Engineer: How does a nanobody grip a surface where hydrophobic side chains and exposed backbone lie among acidic residues? That is the problem posed by this site on a DUF3263 domain-containing protein from Nocardiaceae.

The target is: MDTDSAMIDFAVKWRHWDGGPDEDIFVEFGIPAYQFFFRLRRLLSTHRWHQLTPHLITQLTDICERRLHVPQTRAG

The starting nanobody is: EVQLLESGGGEVQPGGSLRLSCAASGFVSGYILDSWYRQAPGKQREWVSIINSDGIILYAESVKGRFTISRDNAKNTLYLQMSSLRAEDTAVYYCARKVISFDSRVSWVKTYWGQGTLVTVKP

In silico complex, binder last:
């Protein structure tokens, strides 16, 4: 499987839950949520995704913007 | 390709300890996500602990404070130190190595699994 497609698929699956919990992202990709959404935003802006409607691309991009502006709680 | 071999399973009394090992062999290039999973009879396989290439660790809530994941890169071996074991920890434990390329030109992901090692905590 293609990692970029896996990241898109994950975000589509979780689109109604603001892109998914931090834990689920780490379990799937081994990276913190901010890194996931940073990479996802770049993918959405620099690639053509023929299977995604413009509305869905906008929705996922909005999710990325929100998740990238949320303060990180790394150390308890 | 990567091959994984678990060892260290066995029978133990409640409150006891075991150390599981997962020896990896073969070549792998990419971002590494190493994990322990377990599957009890009649239940779904569940993740237990995860360690990524940067050494960041996550534990399932049911094992926090009792289990410790570690990795020896020189020996290419993943460990799970289990302590304060309970009957509910009885399961077949599997190691997994997920190898991920985040490079868009050569993006791919593959997961390798071990055969499992049985841990039985006596009632």
């Amino acid at each position: 499987m293609d990692t970029d497609s896996a990241m898109i698929d994950f975000a589509v699956k979780w689109r109604h839950w603001d892109g998914g919990p931090d834990e689920d992202i780490f379990v799937e990709f081994g990276i913190p949520a901010y890194q996931f959404f940073f990479r996802l935003r770049r993918l959405l802006s620099t690639h053509r995704w023929h299977q995604l409607t413009p509305h869905l691309i906008t929705q996922l991009t909005d999710i990325c913007e929100r998740r990238l502006h949320v303060p990180q709680t790394r150390a308890g | 390709e990567v091959q994984l071999l678990e060892s260290g399973g066995g029978e133990v009394q409640p409150g006891g300890s075991l150390r599981l090992s997962c020896a990896a062999s073969g070549f792998v290039s990419g971002y590494i996500l190493d994990s322990w999973y377990r599957q009890a009879p009649g239940k779904q396989r569940e993740w237990v602990s995860i360690i990524n290439s940067d050494g960041i660790i996550l534990y399932a809530e049911s094992v926090k404070g009792r289990f410790t994941i570690s990795r020896d890169n020189a020996k290419n071996t993943l460990y799970l130190q289990m302590s304060s074991l309970r009957a509910e920890d009885t399961a077949v434990y599997y190691c997994a190595r997920k190898v991920i390329s985040f490079d868009s030109r050569v993006s791919w992901v593959k997961t390798y699994w071990g055969q499992g090692t049985l841990v039985t905590v006596k009632p």

Analyst: Every structure and effect here is computed rather than measured, resting on a model's assessment of the predicted interface. Numbering runs sequentially along each chain, not by an antibody scheme. Initially, the binder's framework, CDR1 and CDR2 meet target residues between E23 and I31, while CDR3 also reaches the target's N-terminus and R39.

Engineer: What does V to P at position 109, in CDR3, do?

Analyst: It is predicted to impair binding severely. Binder V109 lies against target M1, and their backbones share a hydrogen bond. Proline lacks an amide hydrogen and restricts the backbone, which may disrupt that pairing, but the variant cannot be placed reliably.

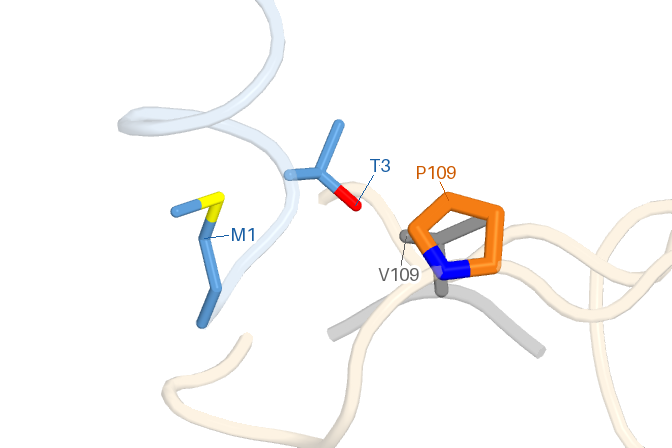
V to P at position 109 near target M1 and T3, with the old side chain gray, the new one orange and target residues blue. Each close-up shows one of several predicted models, with close polar atoms joined by dashes; the text counts only contacts that most of the models share.

Engineer: What about N to K at position 52, I to V at position 56 and S to D at position 107 together?

Analyst: Predicted binding is greatly impaired. In CDR2, N52 hydrogen-bonds to the backbone of target G30 and I56 touches target F26; in CDR3, S107 bonds to target D2 and T3. Aspartate might repel D2, but with no trustworthy pose, no single substitution can be blamed.

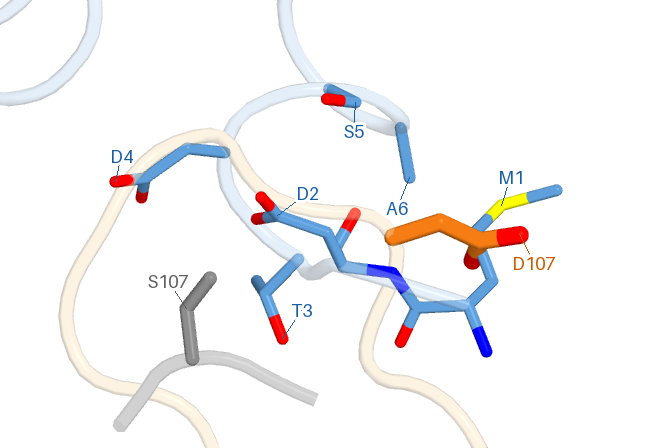
S to D at position 107, overlaid on the earlier pose beside target M1 through A6.

Engineer: And I to G at position 50, in CDR2?

Analyst: This is predicted to improve binding, making it the incumbent, the design that subsequent variants build on. Isoleucine rests on target V27, whereas glycine only grazes F26. The pose shifts, bringing binder L33 onto target F26 and V27, and binder W47 onto F26, though some other contacts with target G30 and F26 disappear. Removing bulk seems to let neighbouring side chains settle against the helix.

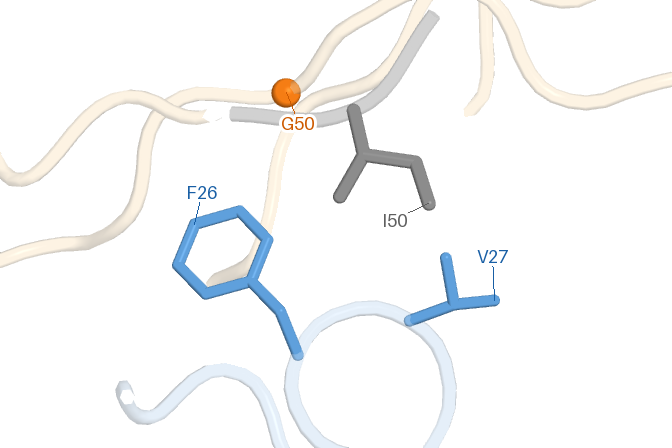
I to G at position 50, with target F26 and V27.

Engineer: How does N to S at position 52 fare?

Analyst: It is predicted to impair binding sharply, and no dependable pose emerges. Binder N52 touches target F26 while bonding to the G30 backbone; serine may be too short to do both.

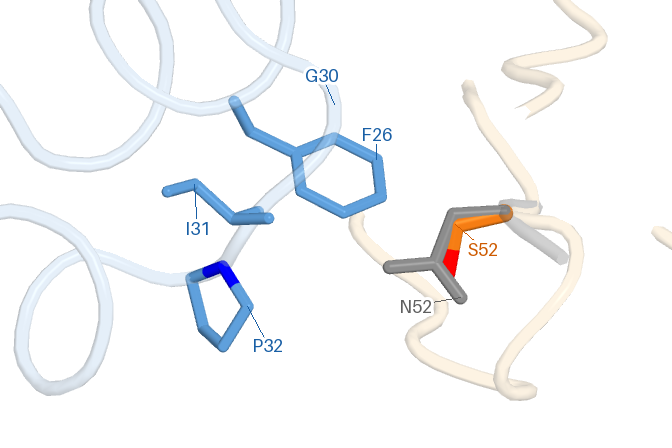
N to S at position 52, overlaid on the earlier pose near target F26 and G30.

Engineer: And N to D at position 52?

Analyst: Modelled binding is again badly impaired, with no reliable placement. Aspartate has asparagine's size but cannot donate a side-chain hydrogen bond, and it adds charge. The contact with target G30 probably needs the neutral amide.

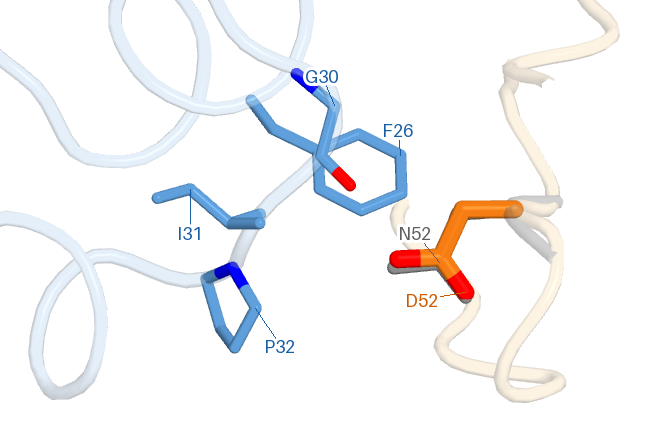
N to D at position 52, overlaid on the earlier pose near target F26 and G30.

Engineer: What follows from K to N at position 98, in CDR3?

Analyst: The substitution is expected to impair binding greatly. The incumbent's lysine hydrogen-bonds to the backbone of target V27, which asparagine scarcely reaches. Length probably matters, and perhaps positive charge beside target E28.

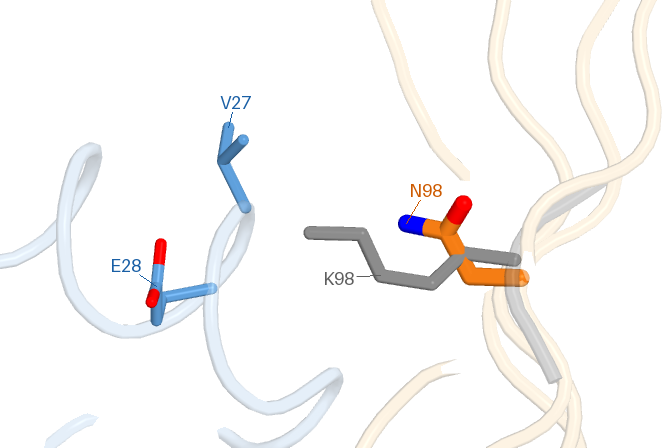
K to N at position 98, with target V27 and E28.

Engineer: What about G to L at position 50?

Analyst: Leucine is predicted to impair binding strongly. It contacts target F26 and V27 itself, but the pose shifts: binder L33 leaves both and binder W47 leaves F26. Despite gains elsewhere, bulk here appears to hold those neighbours off the helix, so glycine stays.

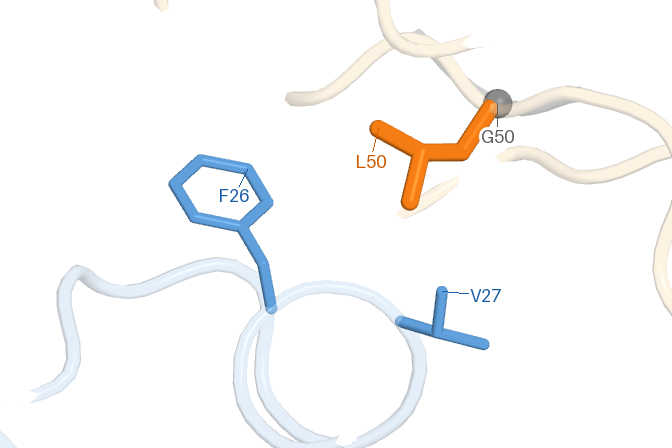
G to L at position 50 near target F26 and V27, with the old binder overlaid on the new pose.

Engineer: And I to E at position 56?

Analyst: It impairs predicted binding. Both side chains lie against target P32, so contacts alone do not explain this. A carboxylate may be a poorer partner for that nonpolar ring.

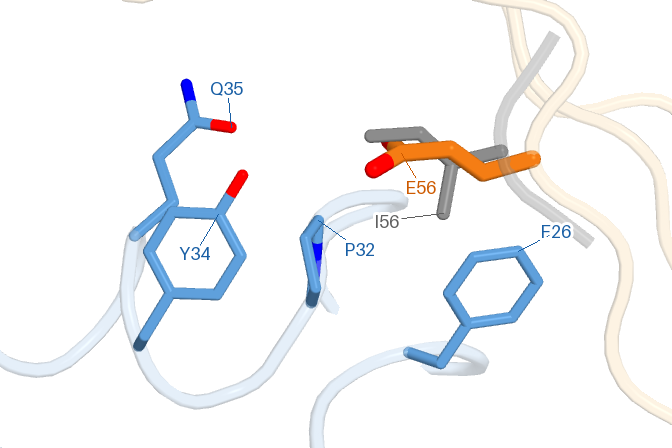
I to E at position 56, with target F26, P32, Y34 and Q35.

Engineer: What does Y to H at position 31, in CDR1, do?

Analyst: Binding is predicted to improve, and this variant becomes the incumbent. Tyrosine touches only target I31. Histidine keeps that contact, nestles against target G30 and hydrogen-bonds to its backbone. The smaller ring plausibly fits better where glycine leaves the main chain accessible.

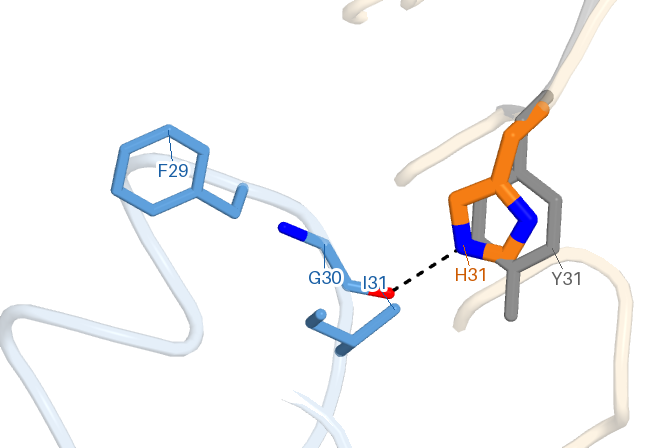
Y to H at position 31, with target F29, G30 and I31.

Engineer: How about W to K at position 108, in CDR3?

Analyst: Predicted binding is essentially unchanged, so the incumbent stays. Tryptophan spreads over target D2, T3, A6, E28 and F29, while lysine finds no lasting partner. Even extensive contact can apparently contribute little overall.

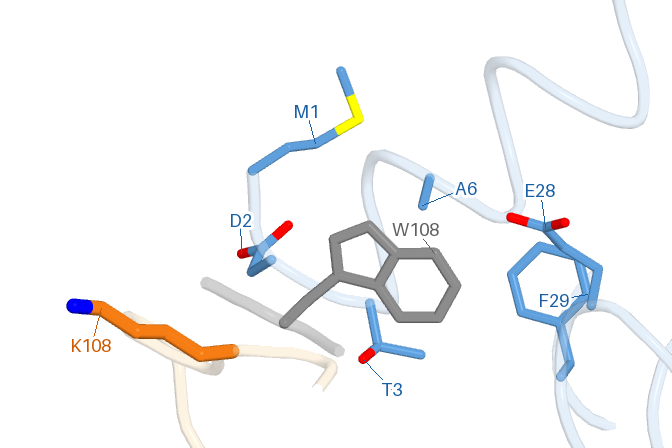
W to K at position 108, with target D2, T3, A6, E28 and F29.

Engineer: What if S to P at position 29, S to H at position 101 and W to L at position 108 are combined?

Analyst: Together they are predicted to improve binding, and all are carried forward. Binder position 29, in CDR1, has no persistent target contact before or after. In CDR3, position 101 keeps its backbone bond to target T3, and L108 trades tryptophan's broad contact for a brush with target M1. These contacts do not explain the gain, and no substitution can be credited alone.

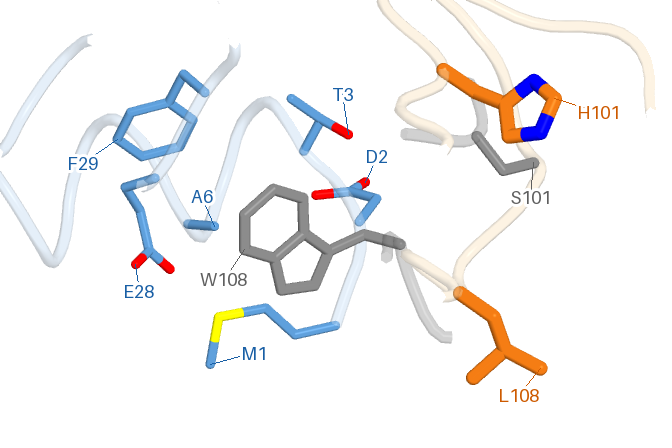
W to L at position 108 and S to H at position 101, with target M1, T3, E28 and F29.

Engineer: And H to Y at position 31, F to L at position 102 and K to L at position 110?

Analyst: That combination is predicted to impair binding heavily. Binder Y31 loses target G30. In CDR3, F102 sits among target T3, M7, I31 and R39, whereas leucine merely skims T3 and R39. Position 110 has no stable contact either way, and binder K98 loses a bond to the target's E28 backbone. The variant does not separate these effects.

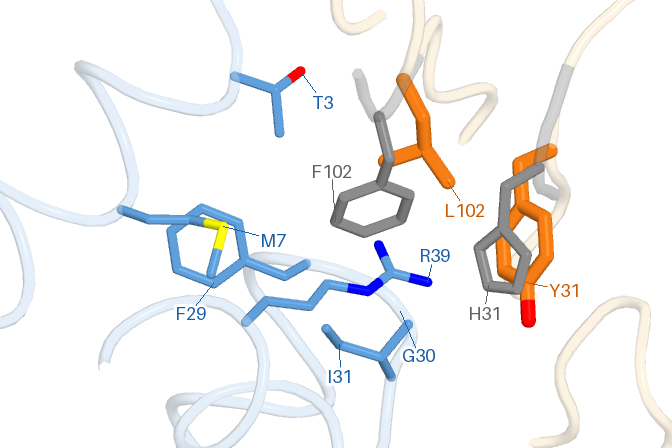
F to L at position 102 and H to Y at position 31, with target T3, M7, G30, I31 and R39.

Engineer: What about P to F at position 29?

Analyst: It greatly impairs computed binding. Neither residue holds the target, yet nearby binder H31 loses its contacts with target G30 and I31. Position 29 may act indirectly, by shaping CDR1.

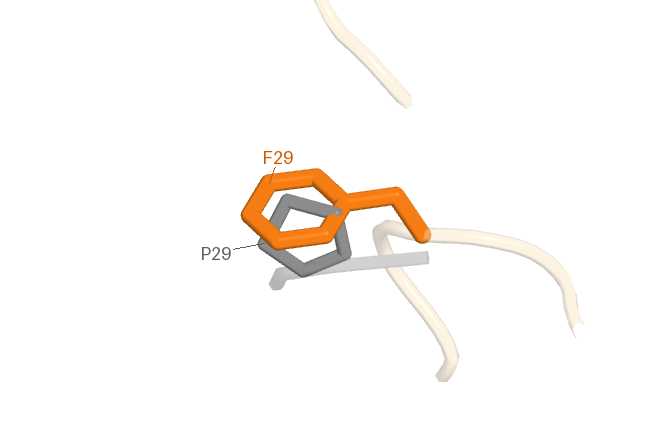
P to F at position 29, with no target residue close enough to draw.

Engineer: And F to Y at position 102?

Analyst: Expected binding stays about level, and phenylalanine is retained. Tyrosine keeps target T3, I31 and R39 but loses M7, while adding hydrogen bonds to the target's F29 backbone and, through its own backbone, to R39. Polar gains may offset lost hydrophobic contact.

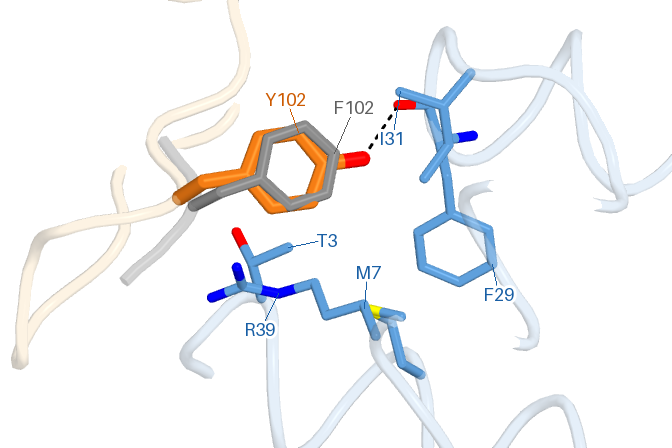
F to Y at position 102, with target T3, M7, F29, I31 and R39.

Engineer: What does H to Y at position 31 do alone?

Analyst: It is predicted to impair binding severely. Tyrosine fails to keep histidine's hold on target G30 and I31, and CDR3 loses contacts with target T3 and F29. This substitution could therefore account for the earlier combined loss, leaving the cost of leucine at binder position 102 uncertain.

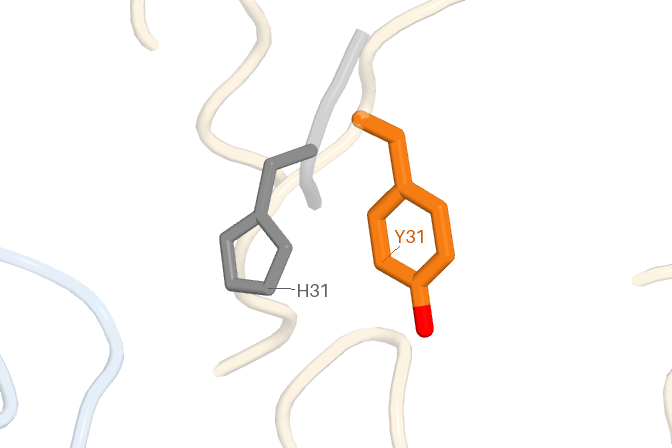
H to Y at position 31, with the old binder overlaid on the new pose and no target residue close enough to draw.

Engineer: How about D to N at position 54, in CDR2?

Analyst: The prediction is impaired binding. Aspartate lightly touches target Q35, and asparagine keeps no regular contact. So faint an interaction offers little explanation.

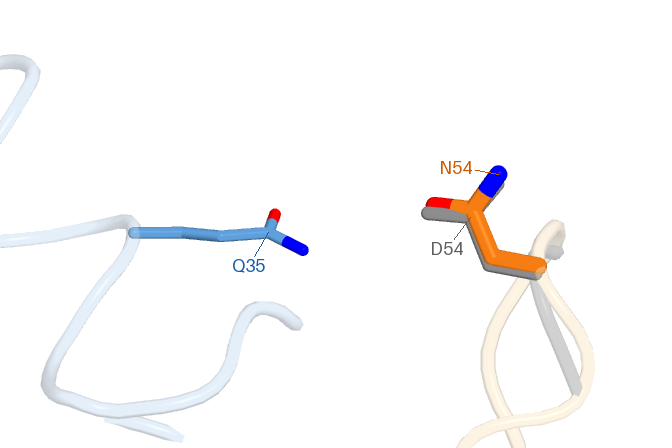
D to N at position 54, with target Q35.

Engineer: Which design is best overall?

Analyst: The incumbent carrying P29, H31, G50, H101 and L108. Its interface is confidently modelled, and its predicted binding is far better than the starting design's.

Its sequence is: EVQLLESGGGEVQPGGSLRLSCAASGFVPGHILDSWYRQAPGKQREWVSGINSDGIILYAESVKGRFTISRDNAKNTLYLQMSSLRAEDTAVYYCARKVIHFDSRVSLVKTYWGQGTLVTVKP

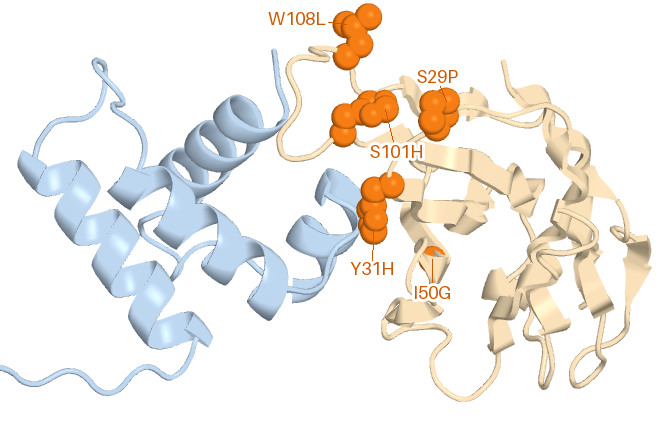
The whole final complex, with the target pale blue, the binder pale orange and side chains that differ from the start as orange spheres.

Engineer: What does this target want from a binder?

Analyst: The predictions favor hydrophobic cover around target F26, V27 and P32, supplied by binder L33, W47, I56 and L58, with glycine at position 50 apparently making room. They favor hydrogen bonds to exposed backbone: binder H31 and N52 reach target G30, while the long, positive binder K98 reaches target V27 and E28 and forms a salt bridge with E28. At binder position 102, either phenylalanine or tyrosine suits the patch around target I31 and R39, and position 108 need not be aromatic.

On the binder, they disfavor bulk at 50, serine or aspartate at 52, tyrosine at 31, phenylalanine at 29, glutamate at 56, asparagine at 54 or 98 and, at least in the starting design, proline at 109.